The surface that the binder covers is a mixed one, made of a helix, the edge of a short strand and the loops between them. It is rich in lysine and arginine, and greasy patches lie among the charges. The target is an AlpA family phage regulatory protein from Alteromonas, and the sequence shown may be only one domain of it. The binder is an antibody Fv, with its heavy chain called HC and its light chain LC. The structures and the effects described here were computed by a predictive model, and no experiment has confirmed them.

Target: MTHIPHLKILRKSEVAETLGISLSGVREKTVHGLLPPFISLGPKKIGYLSHEIQAVISALSVGQGDEEIRKLISELVGKRKQYSEAITQSLFRPVGAEL

Starting Fv: VH: QVQLQESGPGLVKPSETLSLTCTVSGGSISRSDVYWGWIRQPPGKGLEWIGSIFYKEYTRYNPSLKSRVTISVDTSKNQFSLKMNSMTAADTAVYYCARQKFTDDDDGGYYYYIYFDYWGQGTLVTVSS VL: QSALTQPPSVSGAPGQRVAISCTGSSANIGAGNDVHWYQQLPRTAPKLLIYGDDKRPSGVPDRFSGSQSGTSASLVITGLQPEDEADYFCQSFDWVSRSTVFGTGTKVTVL

This is the structural model for those sequences.
């Protein structure tokens, strides 16, 4: 069974602190595709998924370069729907009527 | 203030390569907060983004055009360029260069703005035999 | 290629209010977005009219206003004037594909 990550949302400042870089560094990495695309939290508010930021840190820790990180991010984004569906299914257990 | 001027041929034969240059004046092309973009507009139609380049050679292209487009930058001349291969009559358009700015919001980091704040005058490129 | 839908035309008499819609998706306008508007007068280059949904660059009259809600945005022109007759384009950024997307364009006619 696919492990569902703990979902937590980080603001830009928390991402900057976690990565040890400036706010302008977070903006530049986001625009250049070196951080996962953020999600909307409402009008003109964004956040980053903490587990996706941790995945990027893990890639950096083993010396992966920009193109490897962009590929990782594509894979992370592709899993967003799968995780959302898995969480929703676990919340709405089917009524047992199996025969 | 920053000004952009397109230069290049106005007529290209079918199957040949379009080559355009944009000269930037009144400011440096080597800025960390902008991309430099190419947009085209077929006669009587809407705007289509072709691609954008960061001065350190990171590029992004419209997926529908990516296979035949190359954008490059020459920081020593304060210029960036477009090459588009295999031109057809459907590529007849006005081609614009533009500065694509990206900044934080007014509140200092809730989200990002990415937009074109300065445009060149445009140059008509006709593809005809 | 366009990903943002606009009405092809709108019209109004001088002094009236017109509104131009721009409809996108959760991947662009709905992703916390940056809807920008450009005015293109006949035979001229586009000019930035509104950025960041609702902000006017210096020199743009306050009769132009923008707003965004959900996956859609709107440009409103109040006190319509003959010089407002132009094409209007919305633009957003798709953060998943890192691509710029323009709207299909709206011709404003002043009656």
């Amino acid at each position: 069974m696919t492990h569902i990550p703990h979902l937590k949302i980080l603001r830009k400042s928390e991402v900057a602190e976690t990565l040890g870089i400036s706010l302008s560094g977070v903006r530049e990495k986001t625009v250049h595709g070196l951080l996962p695309p953020f999600i909307s939290l409402g009008p003109k508010k964004i956040g980053y998924l903490s587990h996706e930021i941790q995945a990027v840190i893990s890639a950096l820790s083993v010396g992966q370069g920009d193109e490897e990180i962009r590929k990782l991010i594509s894979e992370l984004v592709g899993k967003r729907k799968q995780y959302s569906e898995a969480i929703t299914q676990s919340l709405f257990r089917p009524v047992g009527a199996e025969l | 203030q920053v000004q952009l001027q397109e230069s290049g041929p106005g007529l290209v034969k079918p199957s040949e390569t379009l080559s355009l240059t944009c000269t930037v004046s009144g400011g440096s092309i080597s800025r960390s907060d902008v991309y430099w973009g190419w947009i085209r507009q077929p006669p009587g139609k809407g705007l289509e983004w072709i691609g954008s380049i960061f001065y350190k050679e990171y590029t992004r292209y419209n997926p529908s055009l990516k296979s035949r487009v190359t954008i490059s930058v020459d920081t020593s001349k304060n210029q960036f360029s477009l090459k588009m291969n295999s031109m057809t009559a459907a590529d007849t358009a006005v081609y614009y260069c533009a500065r694509q700015k990206f900044t934080d919001d007014d509140d200092g980091g809730y989200y990002y703005y990415i937009y074109f704040d300065y445009w060149g005058q445009g140059t008509l490129v006709t593809v005809s035999s | 290629q366009s990903a943002l839908t606009q009405p092809p035309s709108v019209s109004g008499a001088p002094g009236q209010r017109v509104a131009i819609s721009c409809t996108g998706s959760s991947a662009n306008i709905g992703a916390g977005n940056d809807v920008h508007w450009y005015q293109q007068l006949p035979r001229t280059a586009p000019k930035l009219l509104i950025y960041g949904d609702d902000k006017r660059p210096s020199g743009v009259p306050d009769r132009f206003s923008g707003s965004q809600s959900g996956t859609s945005a709107s440009l409103v022109i109040t006190g319509l004037q003959p010089e407002d007759e132009a094409d209007y384009f919305c633009q957003s950024f798709d953060w998943v594909s890192r691509s710029t997307v323009f709207g299909t364009g709206t011709k404003v006619t002043v009656l």

Residues are numbered sequentially along each chain as shown, not by an antibody scheme. In the starting model, the long CDR-H3 of the HC ran across target Lys12, Arg27, Phe38 and Ile46. HC Asp104 formed salt bridges with target Lys12 and Arg27, while HC Tyr35, Phe54 and Tyr58 covered target Val31 and His32. On the LC, Asp53 paired with target Lys44, and Trp95 lay against target Thr30, Val31 and Phe38. This design was the first baseline. Each variant below was built on the baseline of its moment.

## Variant 1: HC positions 109 and 112

The swaps were HC glycine 109 to tyrosine and HC tyrosine 112 to phenylalanine, both in CDR-H3. Gly109 made a hydrogen bond to target Lys12 through its own backbone. Tyr112 packed against target Lys12, Arg27, Thr30, Phe38 and Ile46 and hydrogen-bonded to Tyr48. Predicted binding was greatly reduced, and the baseline stayed as it was. The model gave no trustworthy placement for the altered binder, so new contacts could not be read. One likely problem is size, since a large ring replaced a residue with no side chain at 109.

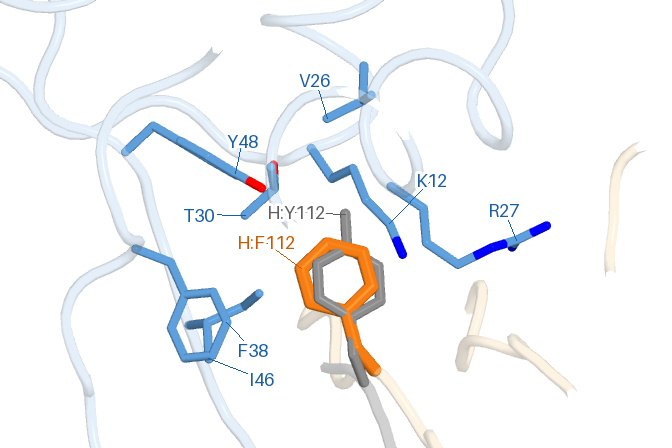
HC tyrosine 112 (gray) to phenylalanine (orange), with target Lys12, Arg27, Phe38, Ile46 and Tyr48 among the residues in blue. Only one of the repeated predictions is pictured each time, with dashes for its possible hydrogen bonds; a bond that most other predictions lack is treated as absent in the text.

## Variant 2: HC positions 58 and 110

Here HC tyrosine 58 in CDR-H2 became asparagine, and HC tyrosine 110 in CDR-H3 became leucine. The side chain of Tyr58 hydrogen-bonded to the backbone of target His32 and packed on His32 and Arg70. Tyr110 packed on target Lys45 and shared a backbone-to-backbone hydrogen bond with Ile46. The variant ranked far lower than the baseline, which was kept. Its interface was too uncertain to describe. Asparagine is smaller and more polar than tyrosine, so it probably offered His32 a poorer packing surface, though the part played by Leu110 is unknown.

## Variant 3: HC position 114 and LC position 96

Two greasy residues were exchanged for other greasy ones: HC isoleucine 114 to methionine in CDR-H3 and LC valine 96 to leucine in CDR-L3. Ile114 had packed on target Val31, and LC Val96 on target Pro37. The pair was predicted to destabilize the complex strongly, and neither swap was carried forward. With no reliable pose, the contacts do not explain why such mild changes cost so much.

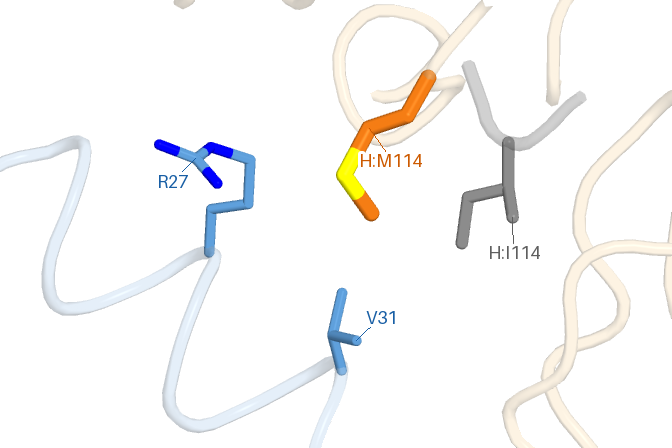
HC isoleucine 114 (gray) to methionine (orange), with target Arg27 and Val31 in blue.

## Variant 4: HC position 109 and LC position 96

This variant combined HC glycine 109 to aspartate with LC valine 96 to leucine. As before, Gly109 offered only a backbone hydrogen bond to target Lys12, and LC Val96 packed on Pro37. Predicted binding was improved, and both swaps entered the baseline. Asp109 formed a salt bridge with target Arg11, and its side chain hydrogen-bonded to Ser13 and to the backbone of Lys12 and Ser13. HC Asp105 also gained a salt bridge with Lys12, while LC Leu96 still packed on Pro37. A negative charge beside basic residues is the likeliest source of the gain, although the two swaps were not separated.

## Variant 5: HC positions 103, 108 and 112

Three CDR-H3 swaps came together: HC threonine 103 to glycine, HC glycine 108 to aspartate and HC tyrosine 112 to isoleucine. Thr103 made only slight contact with target Arg27, and Gly108 only slight contact with Lys12 and Leu23. Tyr112 kept the broad packing and the Tyr48 hydrogen bond described earlier. The variant was predicted to bind more weakly than the baseline, which did not change. Asp108 now hydrogen-bonded to Ser13 and to the backbone of Lys12 and Ser13, but Asp109 lost its own hydrogen bonds to those backbones. Ile112 kept only target Arg27, Thr30 and Phe38. The second aspartate seems to have taken over contacts more than it added them, though the three effects cannot be untangled.

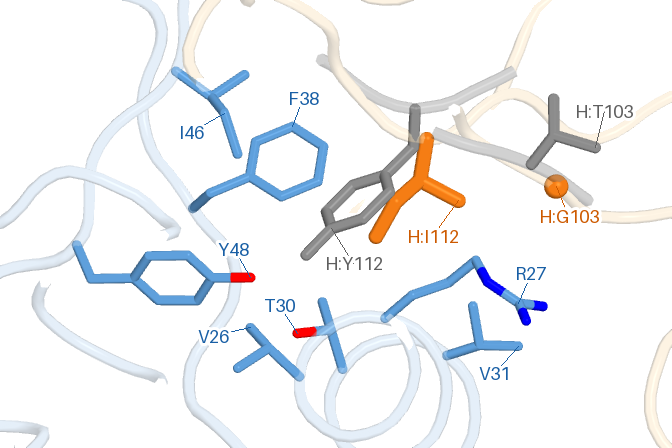
HC tyrosine 112 to isoleucine and HC threonine 103 to glycine (old gray, new orange), with target Arg27, Thr30, Phe38 and Tyr48 among the residues in blue.

## Variant 6: HC positions 108 and 111

HC glycine 108 was again changed to aspartate, this time with HC tyrosine 111 to proline. Tyr111 packed on target Lys44 and Ile46 and made a backbone hydrogen bond to Lys12. Predicted binding fell sharply, and the baseline was retained. Asp108 did gain a salt bridge with target Arg11 and hydrogen bonds around Ser13, and Pro111 still packed on Lys44 and Ile46. Elsewhere, however, HC Tyr35 came away from Val31, Phe54 from His32 and Tyr58 from Arg70. The new charge pairing probably did not make up for that lost packing.

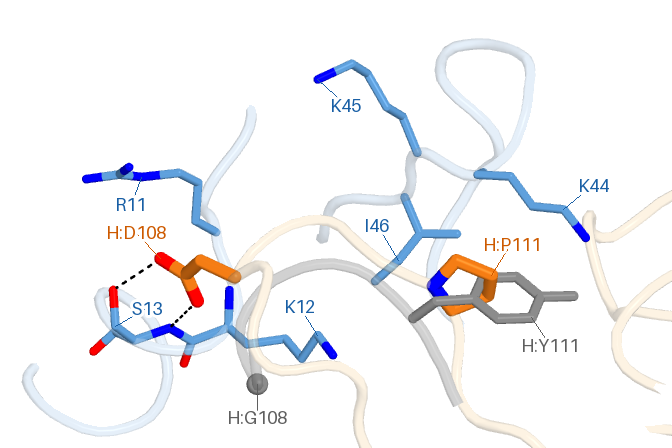
HC tyrosine 111 to proline and HC glycine 108 to aspartate (old gray, new orange), with target Arg11, Ser13, Lys44 and Ile46 among the residues in blue.

## Variant 7: HC positions 30 and 112

The swaps were HC serine 30 to isoleucine in CDR-H1 and HC tyrosine 112 to isoleucine in CDR-H3. Ser30 had no steady contact with the target, whereas Tyr112 had its wide packing and its hydrogen bond to Tyr48. This variant ranked higher than the baseline and replaced it, so both isoleucines were carried forward. Ile112 packed on target Arg27, Thr30 and Phe38, giving up Lys12, Ile46 and Tyr48. Nearby, HC Phe102 reached Glu28, Asp109 paired backbone to backbone with Ile46, and the backbone of Tyr110 hydrogen-bonded to Lys12. HC Asp105 lost its salt bridge with Lys12. A smaller, nonpolar side chain at 112 may have let the loop settle better, but Ile30 came with it and still touched nothing.

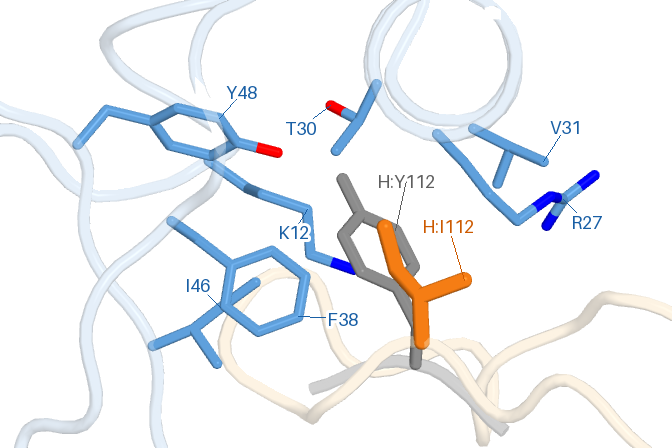
HC tyrosine 112 (gray) to isoleucine (orange), with target Arg27, Thr30, Phe38 and Tyr48 among the residues in blue.

## Variant 8: HC position 104 and LC position 54

HC aspartate 104 in CDR-H3 became tyrosine, and LC aspartate 54 in CDR-L2 became asparagine. Asp104 held salt bridges with target Lys12 and Arg27, while LC Asp54 had only a faint contact with Lys44. The change was predicted to diminish binding severely, and the baseline stood. Tyr104 packed on Arg27 but could not replace the salt bridges, and LC Asn54 had no steady contact. HC Phe102 also lost target Arg27 and Glu28. Removing a negative charge that faced two basic residues is the probable main cost.

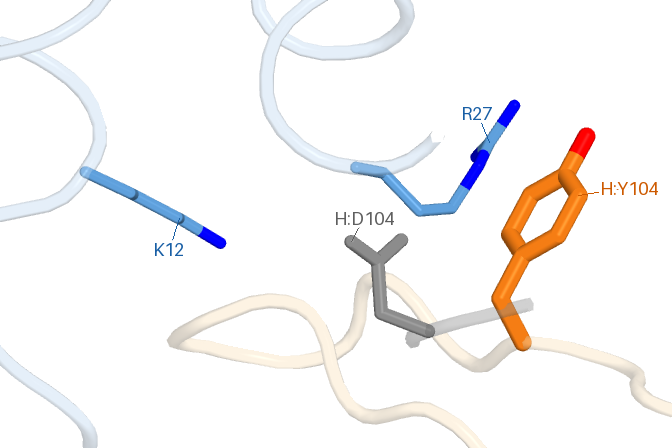
HC aspartate 104 (gray) to tyrosine (orange), with target Lys12 and Arg27 in blue.

## Variant 9: HC positions 102, 104 and 112

Three swaps were made in CDR-H3: HC phenylalanine 102 to tyrosine, HC aspartate 104 to serine and HC isoleucine 112 to tyrosine. Phe102 packed on target Arg27, Glu28 and Val31, Asp104 bridged Lys12 and Arg27, and Ile112 packed on Arg27, Thr30 and Phe38. The complex was predicted to be much less stable, so none of the three was kept. Tyr102 gained a hydrogen bond to His32, and Tyr112 regained Lys12, Ile46 and Tyr48. Ser104, however, barely reached Arg27, and LC Asp34 lost its salt bridge with Lys44. The added hydrogen bonds probably did not repay the lost charge pairing.

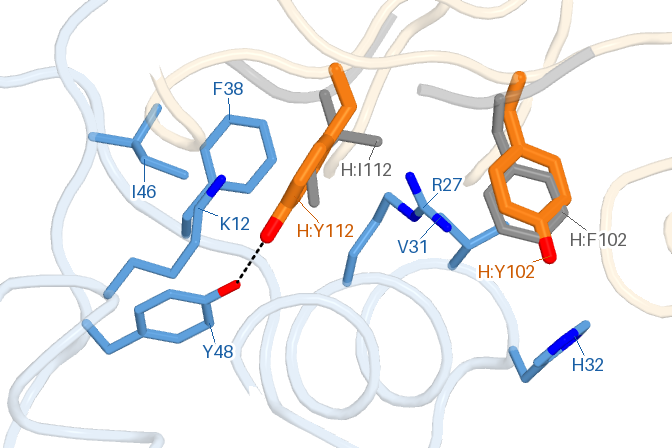
HC isoleucine 112 to tyrosine and HC phenylalanine 102 to tyrosine (old gray, new orange), with target Lys12, Arg27, His32 and Tyr48 among the residues in blue.

## Variant 10: HC positions 58 and 111

HC tyrosine 58 was changed to isoleucine and HC tyrosine 111 to phenylalanine. In the baseline, Tyr58 packed on target His32 and hydrogen-bonded to Asp66. Tyr111 packed on Phe38, Lys44 and Ile46 and paired backbone to backbone with Lys44. Predicted binding was essentially unchanged, and the baseline was left alone. Ile58 still packed on His32 without the Asp66 hydrogen bond, and Phe111 kept every contact of Tyr111. The two tyrosine hydroxyls therefore seem to have mattered less than the nonpolar packing.

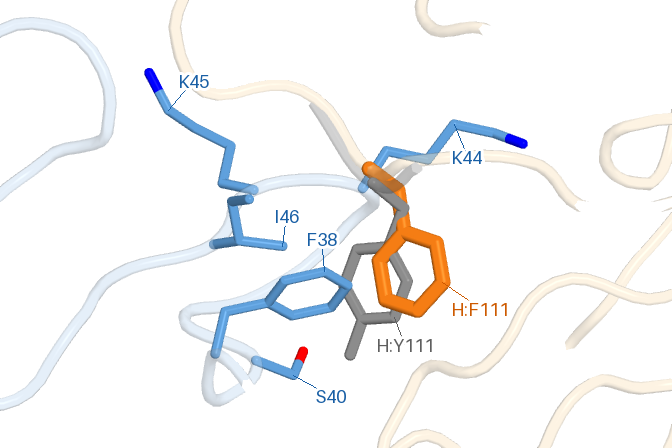
HC tyrosine 111 (gray) to phenylalanine (orange), with target Phe38, Lys44 and Ile46 among the residues in blue.

## Variant 11: HC positions 109 and 112

Both positions went back to their starting residues, HC aspartate 109 to glycine and HC isoleucine 112 to tyrosine. Asp109 had a salt bridge with target Lys45 and a backbone pairing with Ile46, and Ile112 packed on Arg27, Thr30 and Phe38. Predicted binding was far weaker, and the baseline held. Gly109 recovered its backbone hydrogen bond to Lys12, and Tyr112 its broad packing and the Tyr48 hydrogen bond. HC Ile30 and LC Leu96 were still present, so the earlier gains appear to have rested largely on Asp109 and Ile112 as a pair.

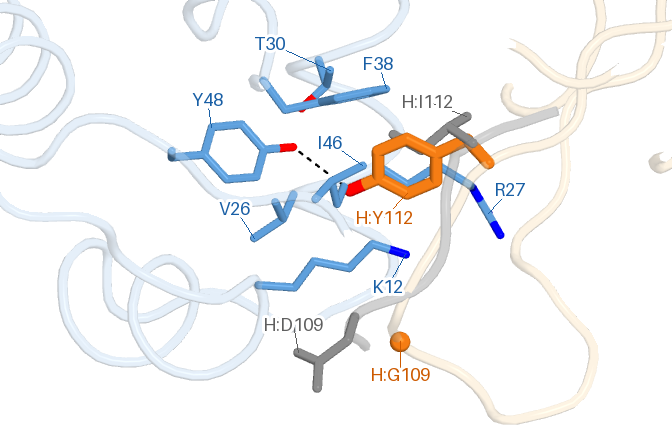
HC isoleucine 112 to tyrosine and HC aspartate 109 to glycine (old gray, new orange), with target Lys12, Phe38, Ile46 and Tyr48 among the residues in blue.

## Variant 12: HC positions 35 and 112

HC tyrosine 35 in CDR-H1 became phenylalanine, and HC isoleucine 112 became arginine. Tyr35 packed on target Val31 and His32 and hydrogen-bonded to His32, while Ile112 kept its packing on Arg27, Thr30 and Phe38. The variant ranked far below the baseline, and neither swap was adopted. The whole binder shifted on the target. Arg112 ended near Lys44, a residue of like charge, and Phe35 kept only Val31. A positive charge in place of a greasy side chain probably suited this basic surface badly.

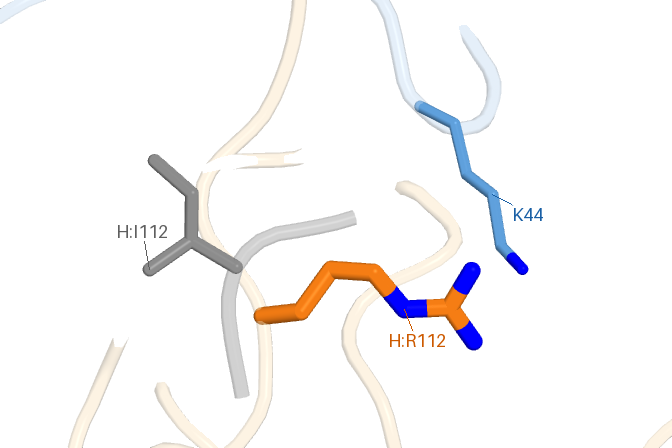
HC isoleucine 112 (gray, from the old binder laid onto the new pose) to arginine (orange), with target Lys44 in blue.

## Variant 13: HC positions 32 and 110, LC position 52

The swaps were HC serine 32 to arginine, HC tyrosine 110 to glutamate and LC glycine 52 to threonine. Ser32 lightly touched target Glu28. Tyr110 packed on Lys44 and made a backbone hydrogen bond to Lys12, and LC Gly52 made one to Lys44. A large drop in binding was predicted, and the baseline was unchanged. No dependable pose emerged. Simple charge matching would have favored Arg32 near Glu28 and Glu110 near Lys44, so the result remains unexplained.

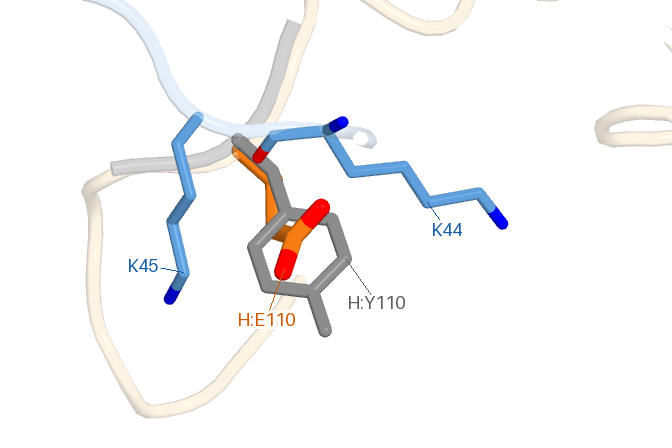
HC tyrosine 110 (gray) to glutamate (orange), with target Lys44 and Lys45 in blue.

## Variant 14: HC position 102 and LC position 34

HC phenylalanine 102 was changed to valine, and LC aspartate 34 in CDR-L1 to alanine. Phe102 packed on target Arg27, Glu28 and Val31, and LC Asp34 formed a salt bridge with Lys44. Predicted binding was reduced, and both swaps were dropped. Val102 no longer reached Glu28, and LC Ala34 touched nothing steadily. LC Asp54 took up a salt bridge with Lys44 as LC Asp53 lost its own. Less nonpolar surface and one fewer negative charge are both plausible causes.

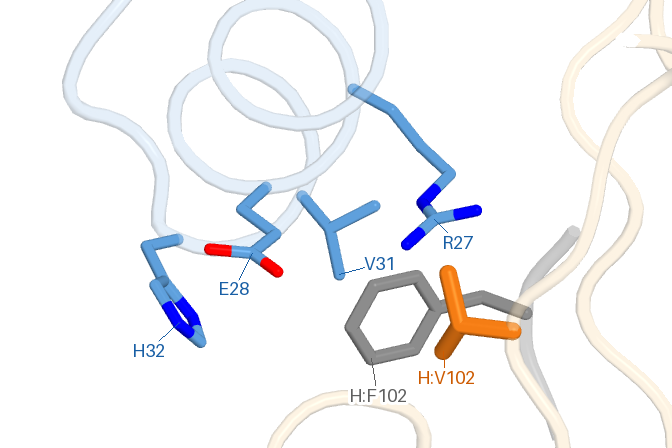
HC phenylalanine 102 (gray) to valine (orange), with target Arg27, Glu28, Val31 and His32 in blue.

## Variant 15: HC positions 100 and 111, LC position 100

This variant joined HC glutamine 100 to glutamate, HC tyrosine 111 to proline and LC threonine 100 to serine. Neither residue 100 had a steady target contact. Tyr111 packed on target Phe38, Lys44 and Ile46 and paired with the backbone of Lys44. The trio was predicted to boost binding, and all three swaps joined the baseline. Pro111 kept the packing but lost the backbone pairing, while LC Trp95 gained contact with Pro37. Glu100 and LC Ser100 still touched nothing. The smaller, nonpolar proline evidently could preserve the packing at 111, but the gain cannot be assigned to it alone.

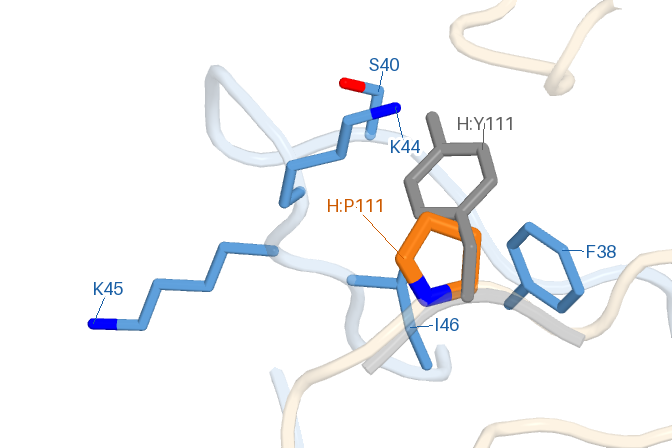
HC tyrosine 111 (gray) to proline (orange), with target Phe38, Lys44 and Ile46 among the residues in blue.

## Variant 16: HC positions 35, 60 and 103

HC tyrosine 35 became phenylalanine, HC arginine 60 became lysine and HC threonine 103 became valine. Tyr35 packed on target Val31 and His32 with a hydrogen bond to His32. Arg60 and Thr103 made only marginal contact, with Val31 and Arg27 respectively. The variant was predicted to bind less well, and the baseline was kept. Phe35 retained the packing without the hydrogen bond, Lys60 lost its light contact and HC Ile114 came away from Val31. The missing hydroxyl at 35 may have contributed.

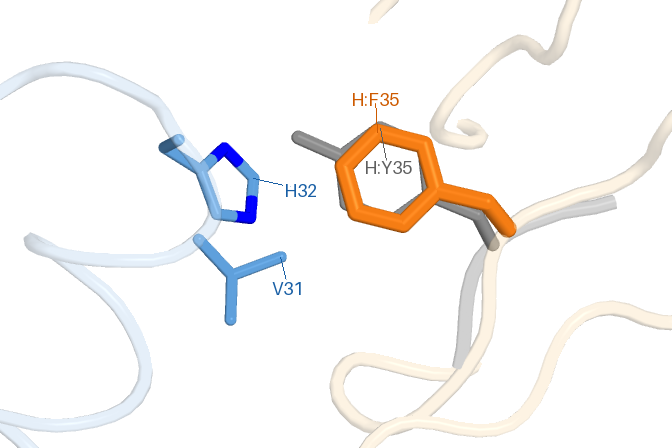
HC tyrosine 35 (gray) to phenylalanine (orange), with target Val31 and His32 in blue.

## Variant 17: HC positions 35 and 109, LC position 52

The swaps were HC tyrosine 35 to arginine, HC aspartate 109 to phenylalanine and LC glycine 52 to tyrosine. Tyr35 had the contacts just described. Asp109 packed on target Lys45 and paired backbone to backbone with Ile46, and LC Gly52 sat lightly against Lys44. Predicted binding collapsed, and the baseline remained. The new interface could not be resolved with confidence. Losing a negative charge at 109 while adding a positive one at 35 probably worked against this basic surface.

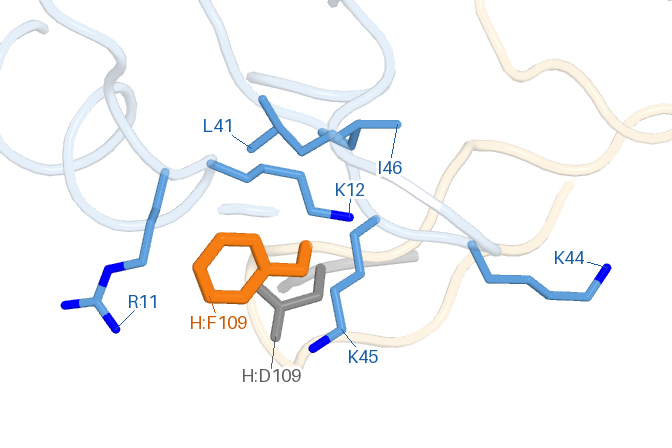
HC aspartate 109 (gray) to phenylalanine (orange), with target Arg11, Lys44, Lys45 and Ile46 among the residues in blue.

## Variant 18: HC positions 54, 60 and 112

HC phenylalanine 54 in CDR-H2 became tryptophan, HC arginine 60 became alanine and HC isoleucine 112 became glutamine. Phe54 packed on target His32, Arg60 lightly touched Val31, and Ile112 packed on Arg27, Thr30 and Phe38. The complex was predicted to be strongly destabilized, and no swap was retained. The model again settled on no clear pose. Polar glutamine was probably a poor substitute for isoleucine beside Phe38, though the other two swaps may have added to the loss.

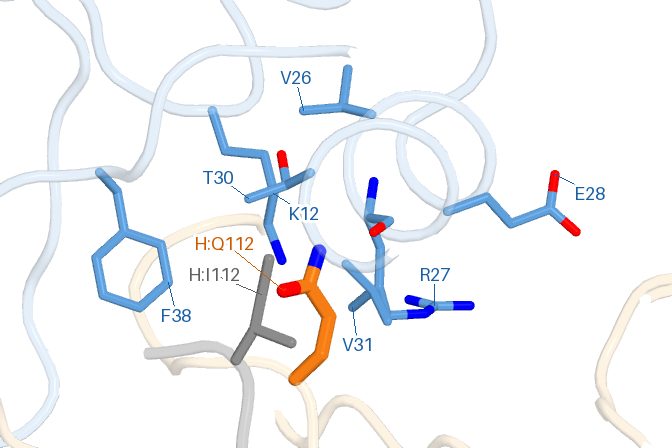
HC isoleucine 112 (gray) to glutamine (orange), with target Arg27, Thr30, Val31 and Phe38 among the residues in blue.

## The final design

The best design overall was variant 15. It carried HC Ile30, Glu100, Asp109, Pro111 and Ile112 with LC Leu96 and Ser100, and its predicted binding was far stronger than that of the starting Fv.

Final Fv: VH: QVQLQESGPGLVKPSETLSLTCTVSGGSIIRSDVYWGWIRQPPGKGLEWIGSIFYKEYTRYNPSLKSRVTISVDTSKNQFSLKMNSMTAADTAVYYCAREKFTDDDDGDYPIYIYFDYWGQGTLVTVSS VL: QSALTQPPSVSGAPGQRVAISCTGSSANIGAGNDVHWYQQLPRTAPKLLIYGDDKRPSGVPDRFSGSQSGTSASLVITGLQPEDEADYFCQSFDWLSRSSVFGTGTKVTVL

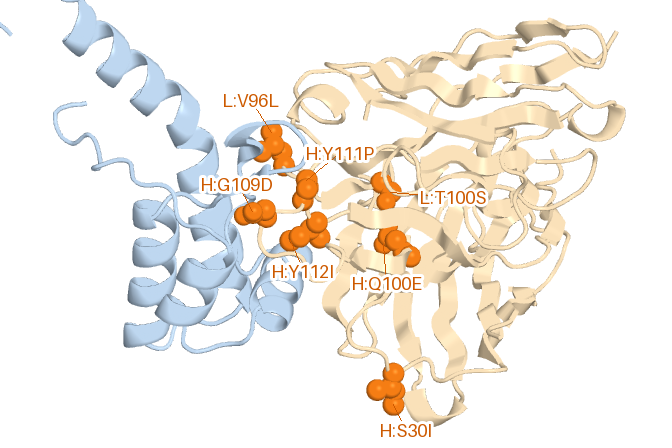
The whole final complex, with the target in pale blue, the binder in pale orange and the side chains that differ from the start as orange spheres.

## What this target wants from a binder

The predictions favor negative charge where CDR-H3 meets the target's basic residues. HC Asp104, facing target Lys12 and Arg27, is the clearest case, since both tyrosine and serine there came with large losses. HC Asp109, near Arg11 and Lys45, was favored over glycine, tyrosine and phenylalanine. LC Asp34 and Asp53 appear to serve Lys44 in the same way. Every one of these tests included other swaps, so the size of each contribution is uncertain.

Between the charges, the predictions favor nonpolar side chains. Isoleucine suited HC 112, against Arg27, Thr30 and Phe38, better than tyrosine, arginine or glutamine. HC 111 needs packing on Phe38, Lys44 and Ile46, which tyrosine, phenylalanine and proline could all supply. Phenylalanine remained the best choice seen at HC 102. Around Val31 and His32, tyrosine is favored at HC 35, while HC 58 accepted isoleucine but apparently not asparagine.

The predictions advise against adding positive charge at HC 35 or 112, polar groups in the greasy patch, or bulky rings at HC 109. Opposite charge alone is no guarantee either: aspartate at HC 108 accompanied losses both times, and glutamate at HC 110 came with a large one.